The binder covers a surface of the thiol:disulfide interchange protein DsbE, from Gammaproteobacteria, that is built largely of loops. On one side, a tryptophan and a cysteine lead into the start of a helix. On the other, a tyrosine-bearing loop lies beside the end of a strand.

The target sequence is MQGDKTLTQADLQGKPALVNVWATWCISCRVEHPVLNKLAEKGVVIYGINYKDDNASALKWLAEFHNPYQLDIRDEDGNLGLNLGVYGAPETFFIDAKGVIRDKFVGVIDETVWREQLAAKYQALVDEAKP

The starting design, a minibinder of 94 residues, is GRKEFKQFLKDARYQIKMDLKILKEGLEQAKGNKKLAKERTRHFNIIARDNFRLVLREVRKNDKKLLRKLKKPIKYYKKGDYLKMYKELYKILS

Predicted complex (target, then binder):
Amino acid sequence: MQGDKTLTQADLQGKPALVNVWATWCISCRVEHPVLNKLAEKGVVIYGINYKDDNASALKWLAEFHNPYQLDIRDEDGNLGLNLGVYGAPETFFIDAKGVIRDKFVGVIDETVWREQLAAKYQALVDEAKP
Amino acid sequence: GRKEFKQFLKDARYQIKMDLKILKEGLEQAKGNKKLAKERTRHFNIIARDNFRLVLREVRKNDKKLLRKLKKPIKYYKKGDYLKMYKELYKILS
């Protein structure tokens, strides 16, 4: 995700999505992972950026703790993250149905944060995408 | 258990190192751009604060002796000086 450029418009399928920056070394990412799993189960499209991390460790994590990501992008050297304005993990970008980054949340998404701060933002993008 | 807690502390130490490196590089990149430097510092502060709260929770639960060693990081956390908090925590977890 590169500002006004997305991975591809076809990859997003005309639906809003989340892009979640994560790493196995990120202790707070463990707190939000179950919330991301629940959101994915409810149909929220989530893409992962595995930031400055070891691929074998990342695969083991997703096997052990479930994989909420529609697609998980390797960013071992952090160059993709840098181009997107990522300054650490966890960070979550909100992507509209046209693939445009509309908002960024820095920090842990627990159930309270989702319910009180983020669910309405996501729903607005969903509503915006309806004809 | 104890093995998971020891691994948690290793991961926390590594994350502190990564977060400090990312901030240092980010501030060097933002040289001459006050607004960008402020934004990168603000993001660092959010991440560091959240991580320290998690470390406190786990240490309080698993290792009261280590908790007593955290007085200095707790002092800086209460002052909102998350950079100094992180540097002191890193020394303790080393």

Every structure and outcome described here comes from computational prediction, and none has been measured.

At the outset, the binder's first helix lies along target W25, C26 and I27, while its second runs from target Y87 past V106 to S28 and V31. Each design is compared with the parent sequence, the best one found up to that point. Substitutions always refer to the binder.

The first design is D19V/E39M/I46V. In the parent sequence, D19 grazes target W25, E39 rests on target Y87, and I46 on target V106. The design ranks far worse. V19 and V46 keep the old contacts, but M39 leaves Y87, and binder M18 and D50 lose target K52 and V108, respectively. A general loosening may be responsible.

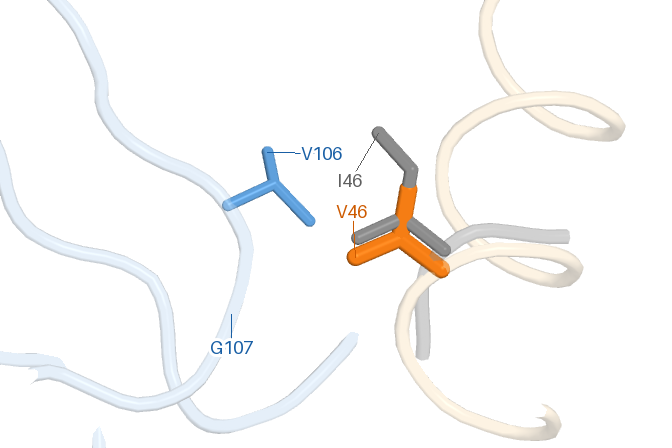
I46V beside target V106 and G107, with the old side chain gray, the new one orange and target residues blue. Each close-up shows one of several predicted models, with close polar atoms joined by dashes; a bond that most other predictions lack is treated as absent in the text.

D11E/D19I/H43Y/N51Y alters both helices. D11 forms a salt bridge with target R30, D19 brushes target W25, H43 lies against target Y87, K104 and V106, and N51 touches target I27 and hydrogen-bonds to S28. These substitutions are predicted to diminish binding greatly. No reliable placement of the binder emerges, so contacts cannot explain the loss.

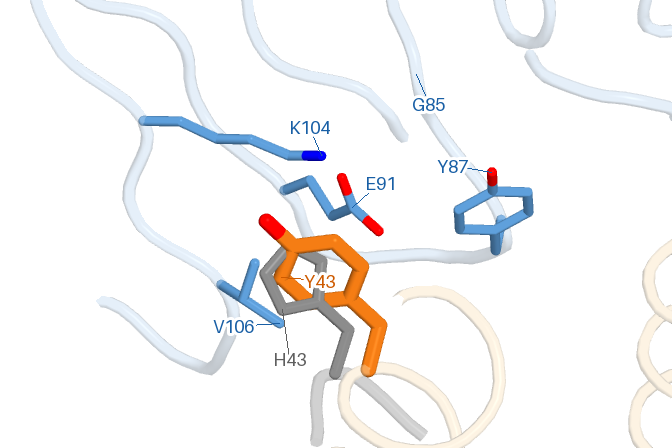
H43Y with target Y87, E91, K104 and V106.

In Q29Y/I46Q/I47V, the replaced residues are Q29, just within reach of target L82, I46 on target V106, and I47 against target G88, A89 and V106. The result ranks worse. Y29 settles on L82 and Q46 adds a hydrogen bond to the V106 backbone, but V47 scarcely reaches A89. The packing lost by shortening residue 47 plausibly outweighs these gains.

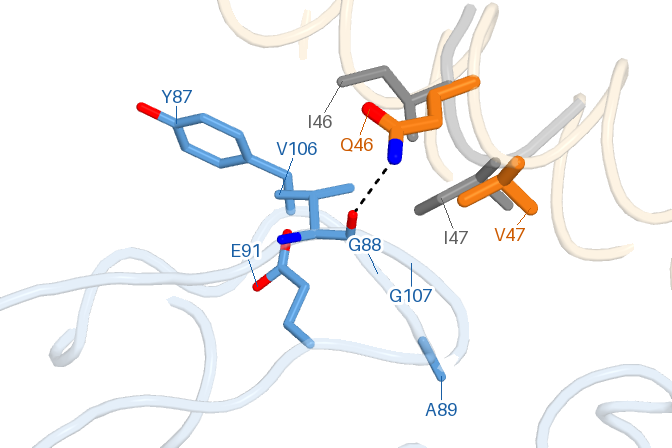
I47V and I46Q near target G88, A89 and V106.

F8Y/Y14G/Q15L/H43Y revisits H43 and changes F8, on target I27, Y14, on target W25, and Q15, which touches target W25 and C26 and hydrogen-bonds to the I27 backbone. Predicted binding is much diminished. Although Y43 contacts the target broadly and bonds to its A89 backbone, G14 has no side chain to cover W25, and that of L15 cannot form a hydrogen bond. Either loss could matter.

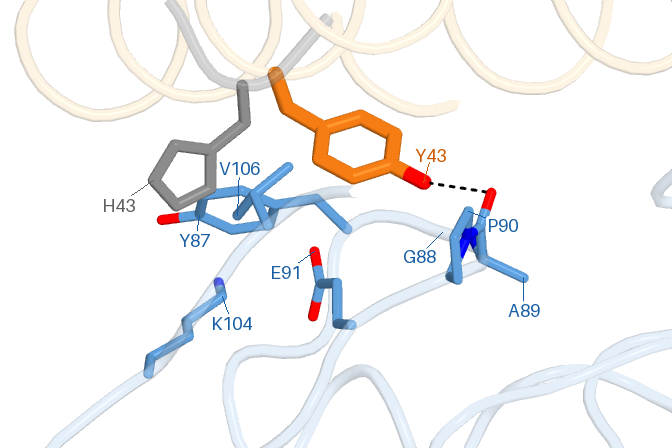
H43Y among target Y87, G88, A89, E91 and V106.

E39V/R40K/I46V/L54M is confined to the second helix, where E39 and R40 meet target Y87, I46 meets target V106, and L54 meets target I27 and V31. It ranks worse. The new side chains retain those partners and M54 also reaches target S28, yet binder D50 slips off target V108. The contacts offer little further explanation.

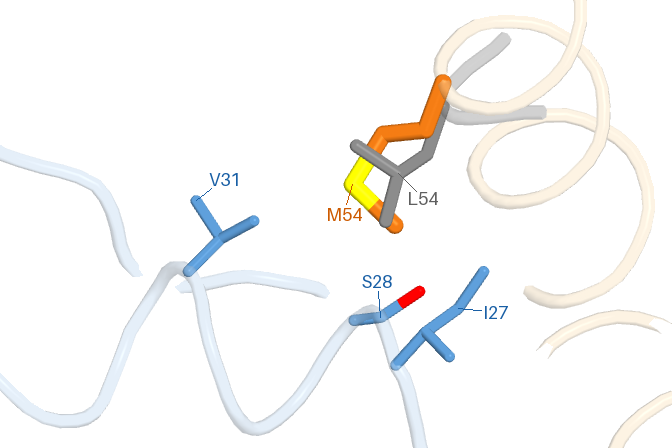
L54M against target I27, S28 and V31.

H43T/D50E replaces the histidine facing target Y87, K104 and V106 and the aspartate on target V108. The pair is predicted to boost binding and enters the parent sequence. T43 keeps Y87 and V106 while releasing K104. E50, a methylene longer than aspartate, lies along target G107 and V108 and hydrogen-bonds to the V108 backbone. That bond, an easier fit of threonine, or both may account for the gain.

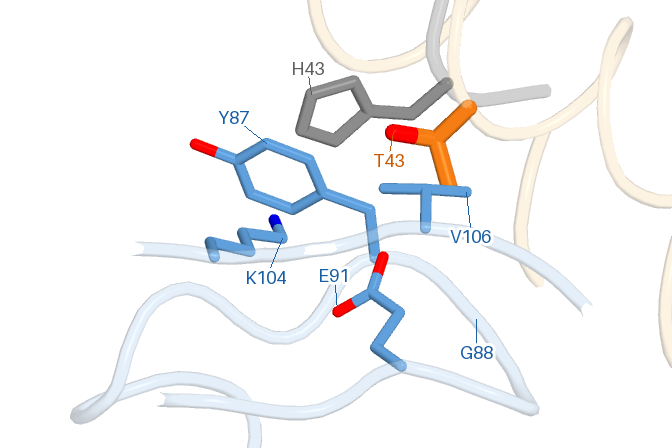
H43T with target Y87, K104 and V106.

Next comes Q15R/I16V/Q29H. Q15 still bonds to the backbone of target I27, I16 has no lasting target contact, and Q29 now rests on target L82. This design ranks better and becomes the parent sequence. R15 stays on target W25 and C26 and hydrogen-bonds to target S28 and the A89 backbone, while binder N51 gives up its bond to S28. Contacts at 16 and 29 are unchanged, which points to arginine without isolating its effect.

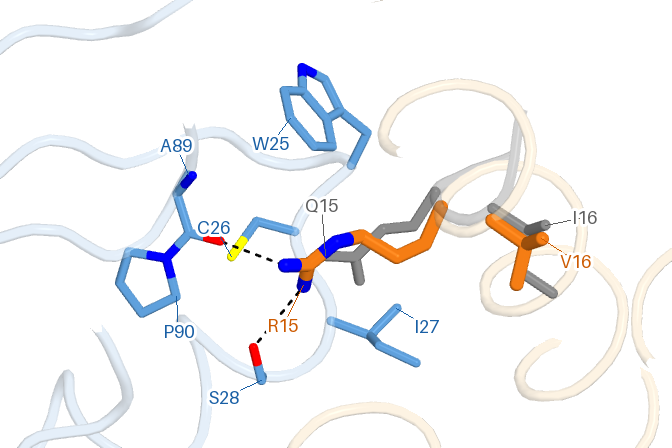
Q15R and I16V near target W25, C26, S28 and A89.

K6L/R13E/R15N/A37I exchanges that arginine, with its bonds to target S28 and A89, along with three residues that make no steady contact with the target. The set ranks better, and all four substitutions are carried forward. N15 touches target W25 and bonds to the I27 backbone, and binder N51 regains S28. A short amide may let both polar groups find partners at the start of the target helix, although L6, E13 and I37, still off the interface, could help indirectly.

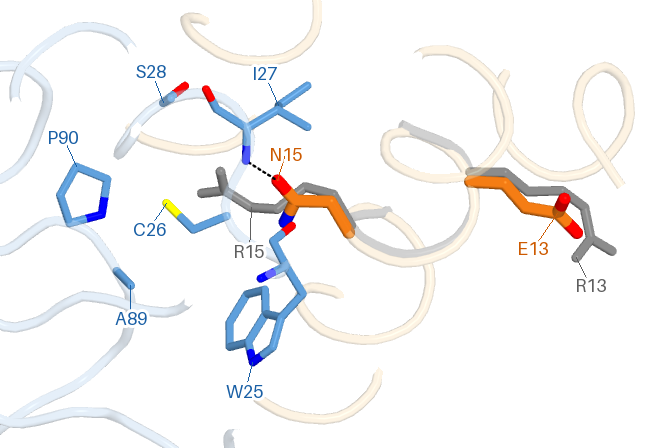
R15N and R13E with target W25, I27 and S28.

M18A/I22Y/R42Y changes M18, which lies on target W25 and K52, I22, now on target W25, Y51 and K52, and R42, which skims target V106. It is predicted to diminish binding. Y42 gains firmer contact with V106, but A18 loses K52 and Y22 loses target Y51. The original aliphatic pair probably fills this patch more closely.

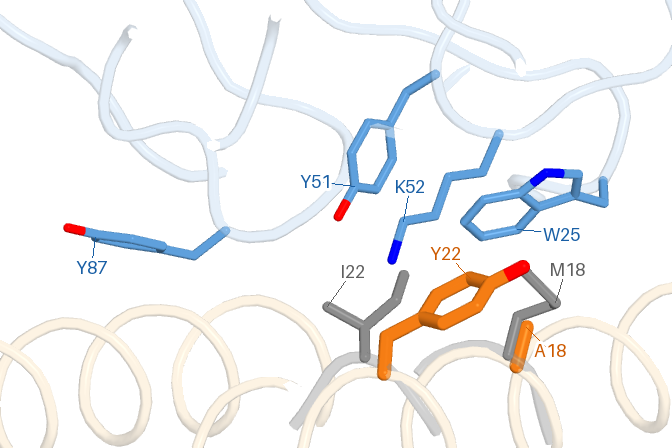
I22Y and M18A beside target W25, Y51 and K52.

M18Y/I22M/E39L/T43Y alters the same pair, together with E39, now hydrogen-bonded to target Y87, and T43, on target Y87 and V106. The design ranks far worse. Y18 bonds to target Y51 and Y43 reaches target K104, but M22 and L39 make only glancing contacts. Binder E25 loses a salt bridge to target K52, and binder I47 loses target A89, suggesting that the large rings displace their neighbours.

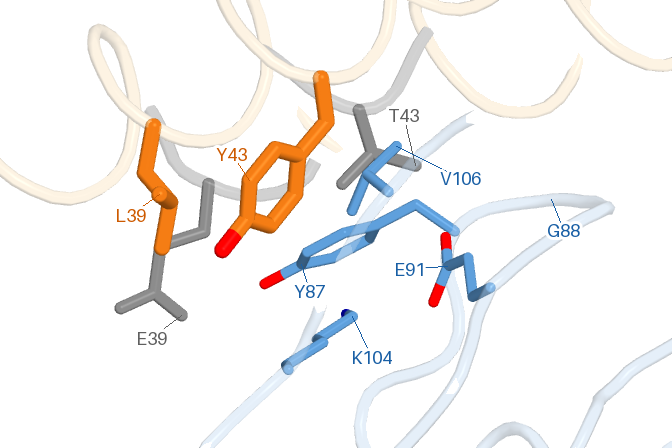
T43Y and E39L near target Y87, K104 and V106.

In M18Y/L54V, the methionine on target W25 and K52 changes along with the leucine that now spans target I27, S28 and V31. Predicted binding diminishes sharply. V54 retains only I27. Y18 hydrogen-bonds to K52, but binder I22 loses W25 and K52, and the salt bridge from binder E25 breaks again. Too much bulk at 18 and too little reach at 54 may both contribute.

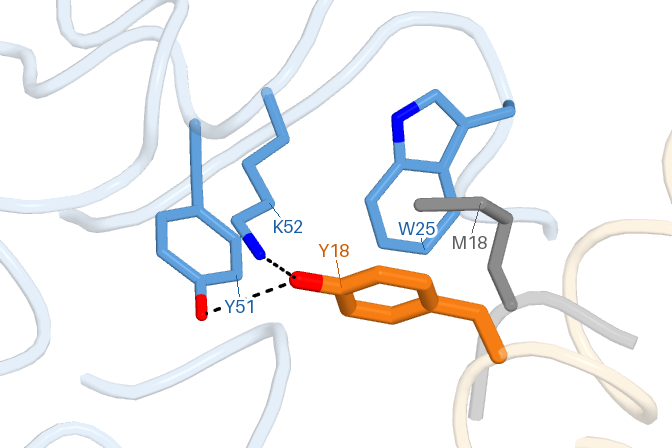
M18Y with target W25, Y51 and K52.

H29E/T43H replaces the histidine on target L82 and the threonine on target Y87 and V106. It ranks worse than the parent sequence. E29 stays on L82, and H43 again extends to target K104. The extra contact brings no evident benefit, consistent with a preference for a small residue at 43, though the new charge at 29 could also be at fault.

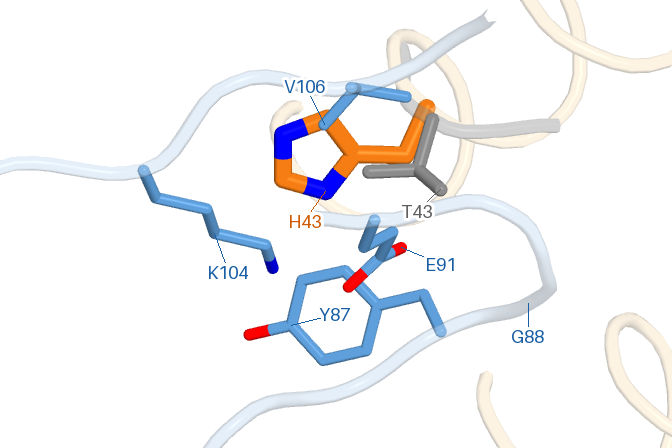
T43H against target Y87, K104 and V106.

I22T/L36D/E50K/L54R affects widely spaced contacts: I22 with target W25, Y51 and K52, L36 with target Y87, E50 with target G107 and V108, and L54 with target I27, S28 and V31. It ranks far worse. The binder adopts a different pose, with T22 at target S28, V31 and V108, K50 at target T24 and S57, R54 on target W25, and D36 out of contact. Polar replacements for hydrophobic residues, combined with a charge reversal, probably make the original arrangement unfavorable.

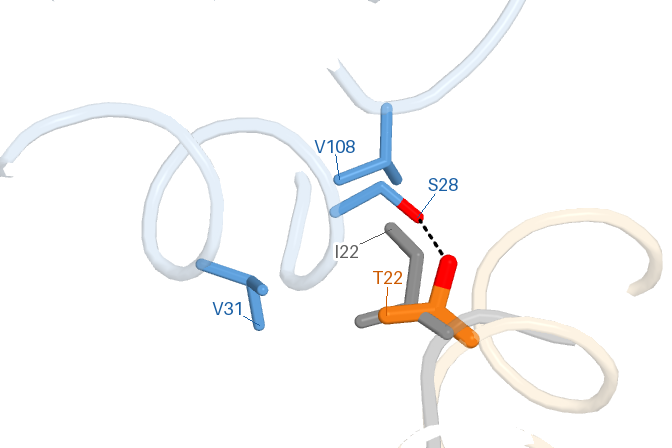
I22T near target S28, V31 and V108, with the old binder laid onto the new pose.

With H29F/I47M/N51Q, the residues concerned are H29 on target L82, I47 on target G88, A89 and V106, and N51 at target I27 and S28. The substitutions are predicted to diminish binding greatly. F29 leaves L82, M47 extends to target E91, and Q51 bonds to both the side chain and backbone of S28 but loses I27. The longer, more flexible side chains may fit less snugly, but the contacts do not clearly explain so large a drop.

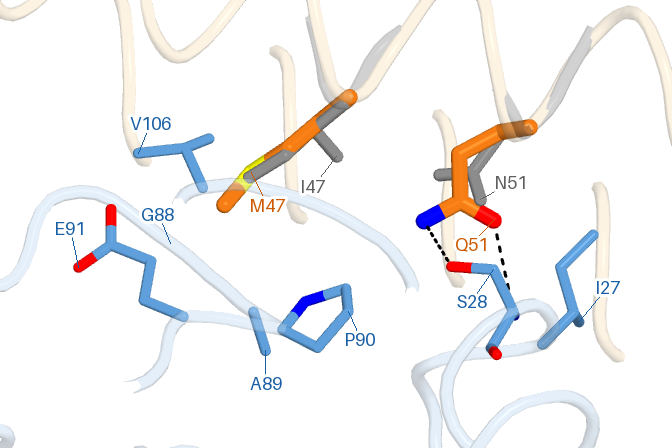
I47M and N51Q among target I27, S28, A89 and E91.

L36A/Y90F trims the leucine on target Y87 and changes a tyrosine in the binder's fourth helix, off the interface. The ranking is essentially unchanged, and the parent sequence is kept. Neither new residue holds a target contact, so the packing of L36 appears dispensable.

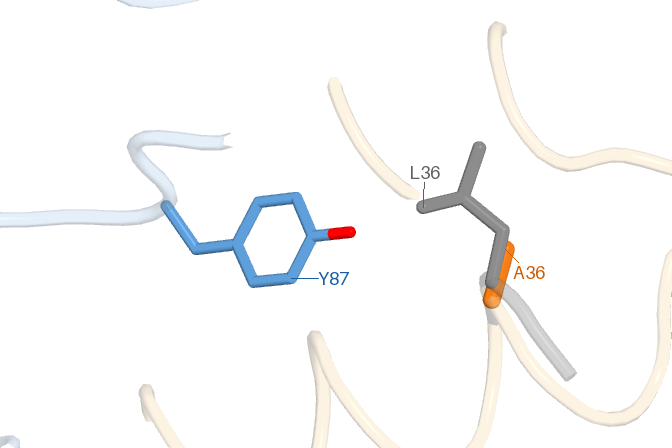
L36A beside target Y87.

F8G/D11E/R40Y involves F8 on target I27, D11 in its salt bridge with target R30, and R40 on target Y87. This design ranks far worse, and its pose is too uncertain to interpret. Glycine removes a hydrophobic ring and tends to destabilize helices, which offers one possible cause.

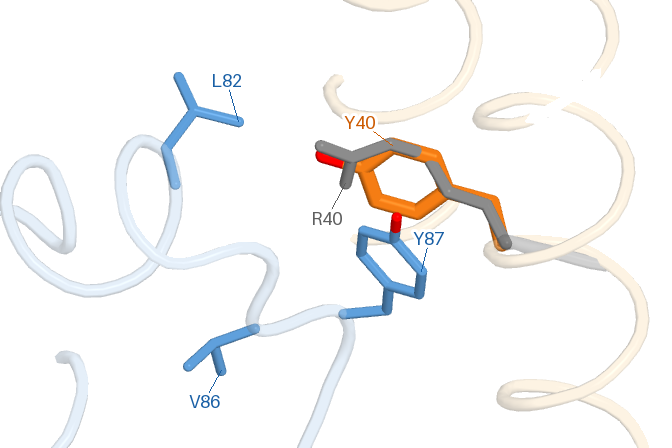
R40Y near target L82, V86 and Y87, with the variant laid onto the earlier pose.

D11N/L36Q/I46E/L54K replaces the partner of target R30, along with L36 on target Y87, I46 on target V106, and L54 on target I27, S28 and V31. Predicted binding is greatly diminished. No dependable complex is obtained, but neutralizing the aspartate and setting charges against nonpolar target residues could both be costly.

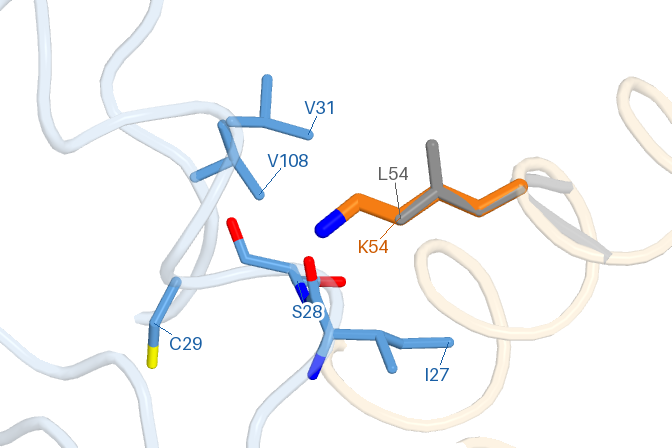
L54K near target I27, S28 and V31, with the variant superimposed on the earlier pose.

I22L/L36Q changes the isoleucine on target W25, Y51 and K52 and the leucine on target Y87. It ranks about level with the parent sequence and is not adopted. Q36 stays on Y87, L22 gives up W25, and binder M18 loses K52. The patch seems to tolerate modest rearrangement when residue 22 keeps its size and aliphatic character.

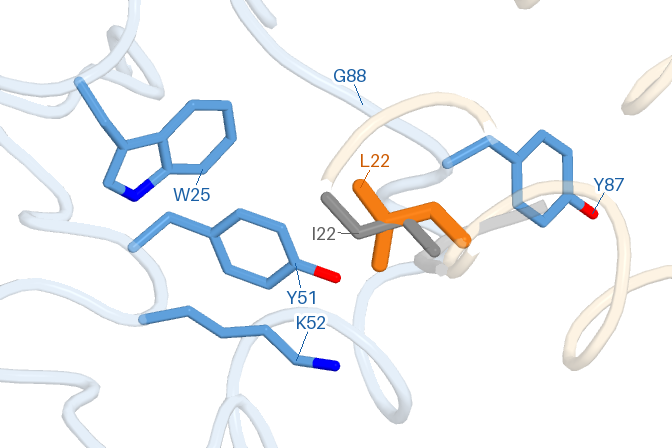
I22L with target W25, Y51 and K52.

In A12R/I22R/E25V/E50L, the original A12 grazes target I27, I22 covers target W25, Y51 and K52, E25 pairs with K52, and E50 bonds to the backbone of target V108. The design ranks far worse. The binder cannot be placed with confidence, so any cause is conjecture: valine and leucine cannot reproduce the glutamates' polar interactions, and R22 would bring a positive charge close to target K52.

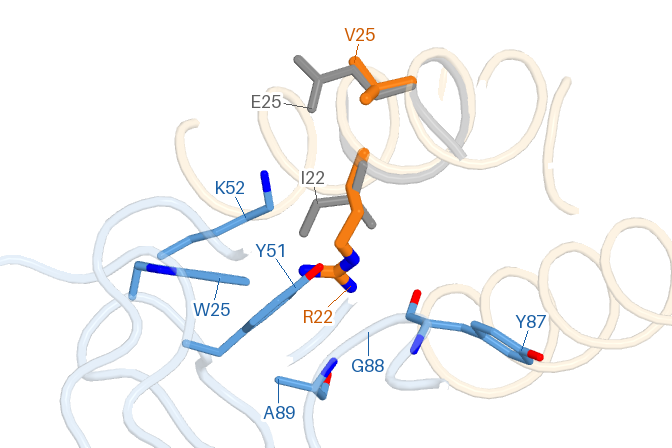
I22R and E25V near target W25, Y51 and K52, with the variant overlaid on the earlier pose.

The best design overall is the one that accumulates K6L/R13E/Q15N/I16V/Q29H/A37I/H43T/D50E. It ranks far better than the starting design, and its interface is predicted with confidence.

Its sequence is GRKEFLQFLKDAEYNVKMDLKILKEGLEHAKGNKKLIKERTRTFNIIARENFRLVLREVRKNDKKLLRKLKKPIKYYKKGDYLKMYKELYKILS

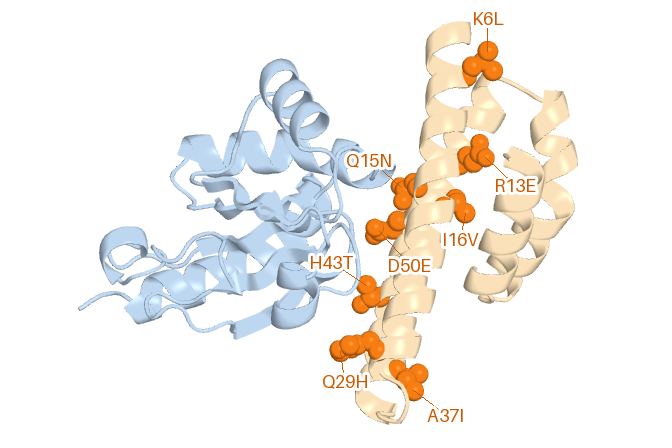
The whole final complex, with the target pale blue, the binder pale orange and side chains that differ from the start as orange spheres.

The predictions favor a binder that combines close hydrophobic packing with hydrogen bonds to the exposed backbone of DsbE. Because substitutions always come in groups here, each positional preference is an inference. On the first helix, the favored pattern has aromatic F8 and Y14 against target I27 and W25, and medium-sized aliphatic residues, M18 and isoleucine or leucine at 22, on the patch formed by target W25, Y51 and K52. Position 15 calls for a hydrogen-bonding side chain, with asparagine reaching the target I27 backbone in the best design. Acidic D11 and E25 flank this region and pair with target R30 and K52.

On the second helix, the predictions favor a small T43 between target Y87 and V106, I46 on target V106, I47 against target G88 and A89, and L54 over target I27 and V31. Polar anchors come from E39 to target Y87, E50 to the target V108 backbone, and N51 to target S28. Binder position 36 is more permissive, accepting alanine or glutamine. The changes to avoid are those that accompany poorer predicted binding: tyrosine at 18 or 43, glycine in place of the aromatic residues, reshaped side chains at 47 or 54, charges at 22, 46 or 54, and replacement of the acidic residues that form salt bridges.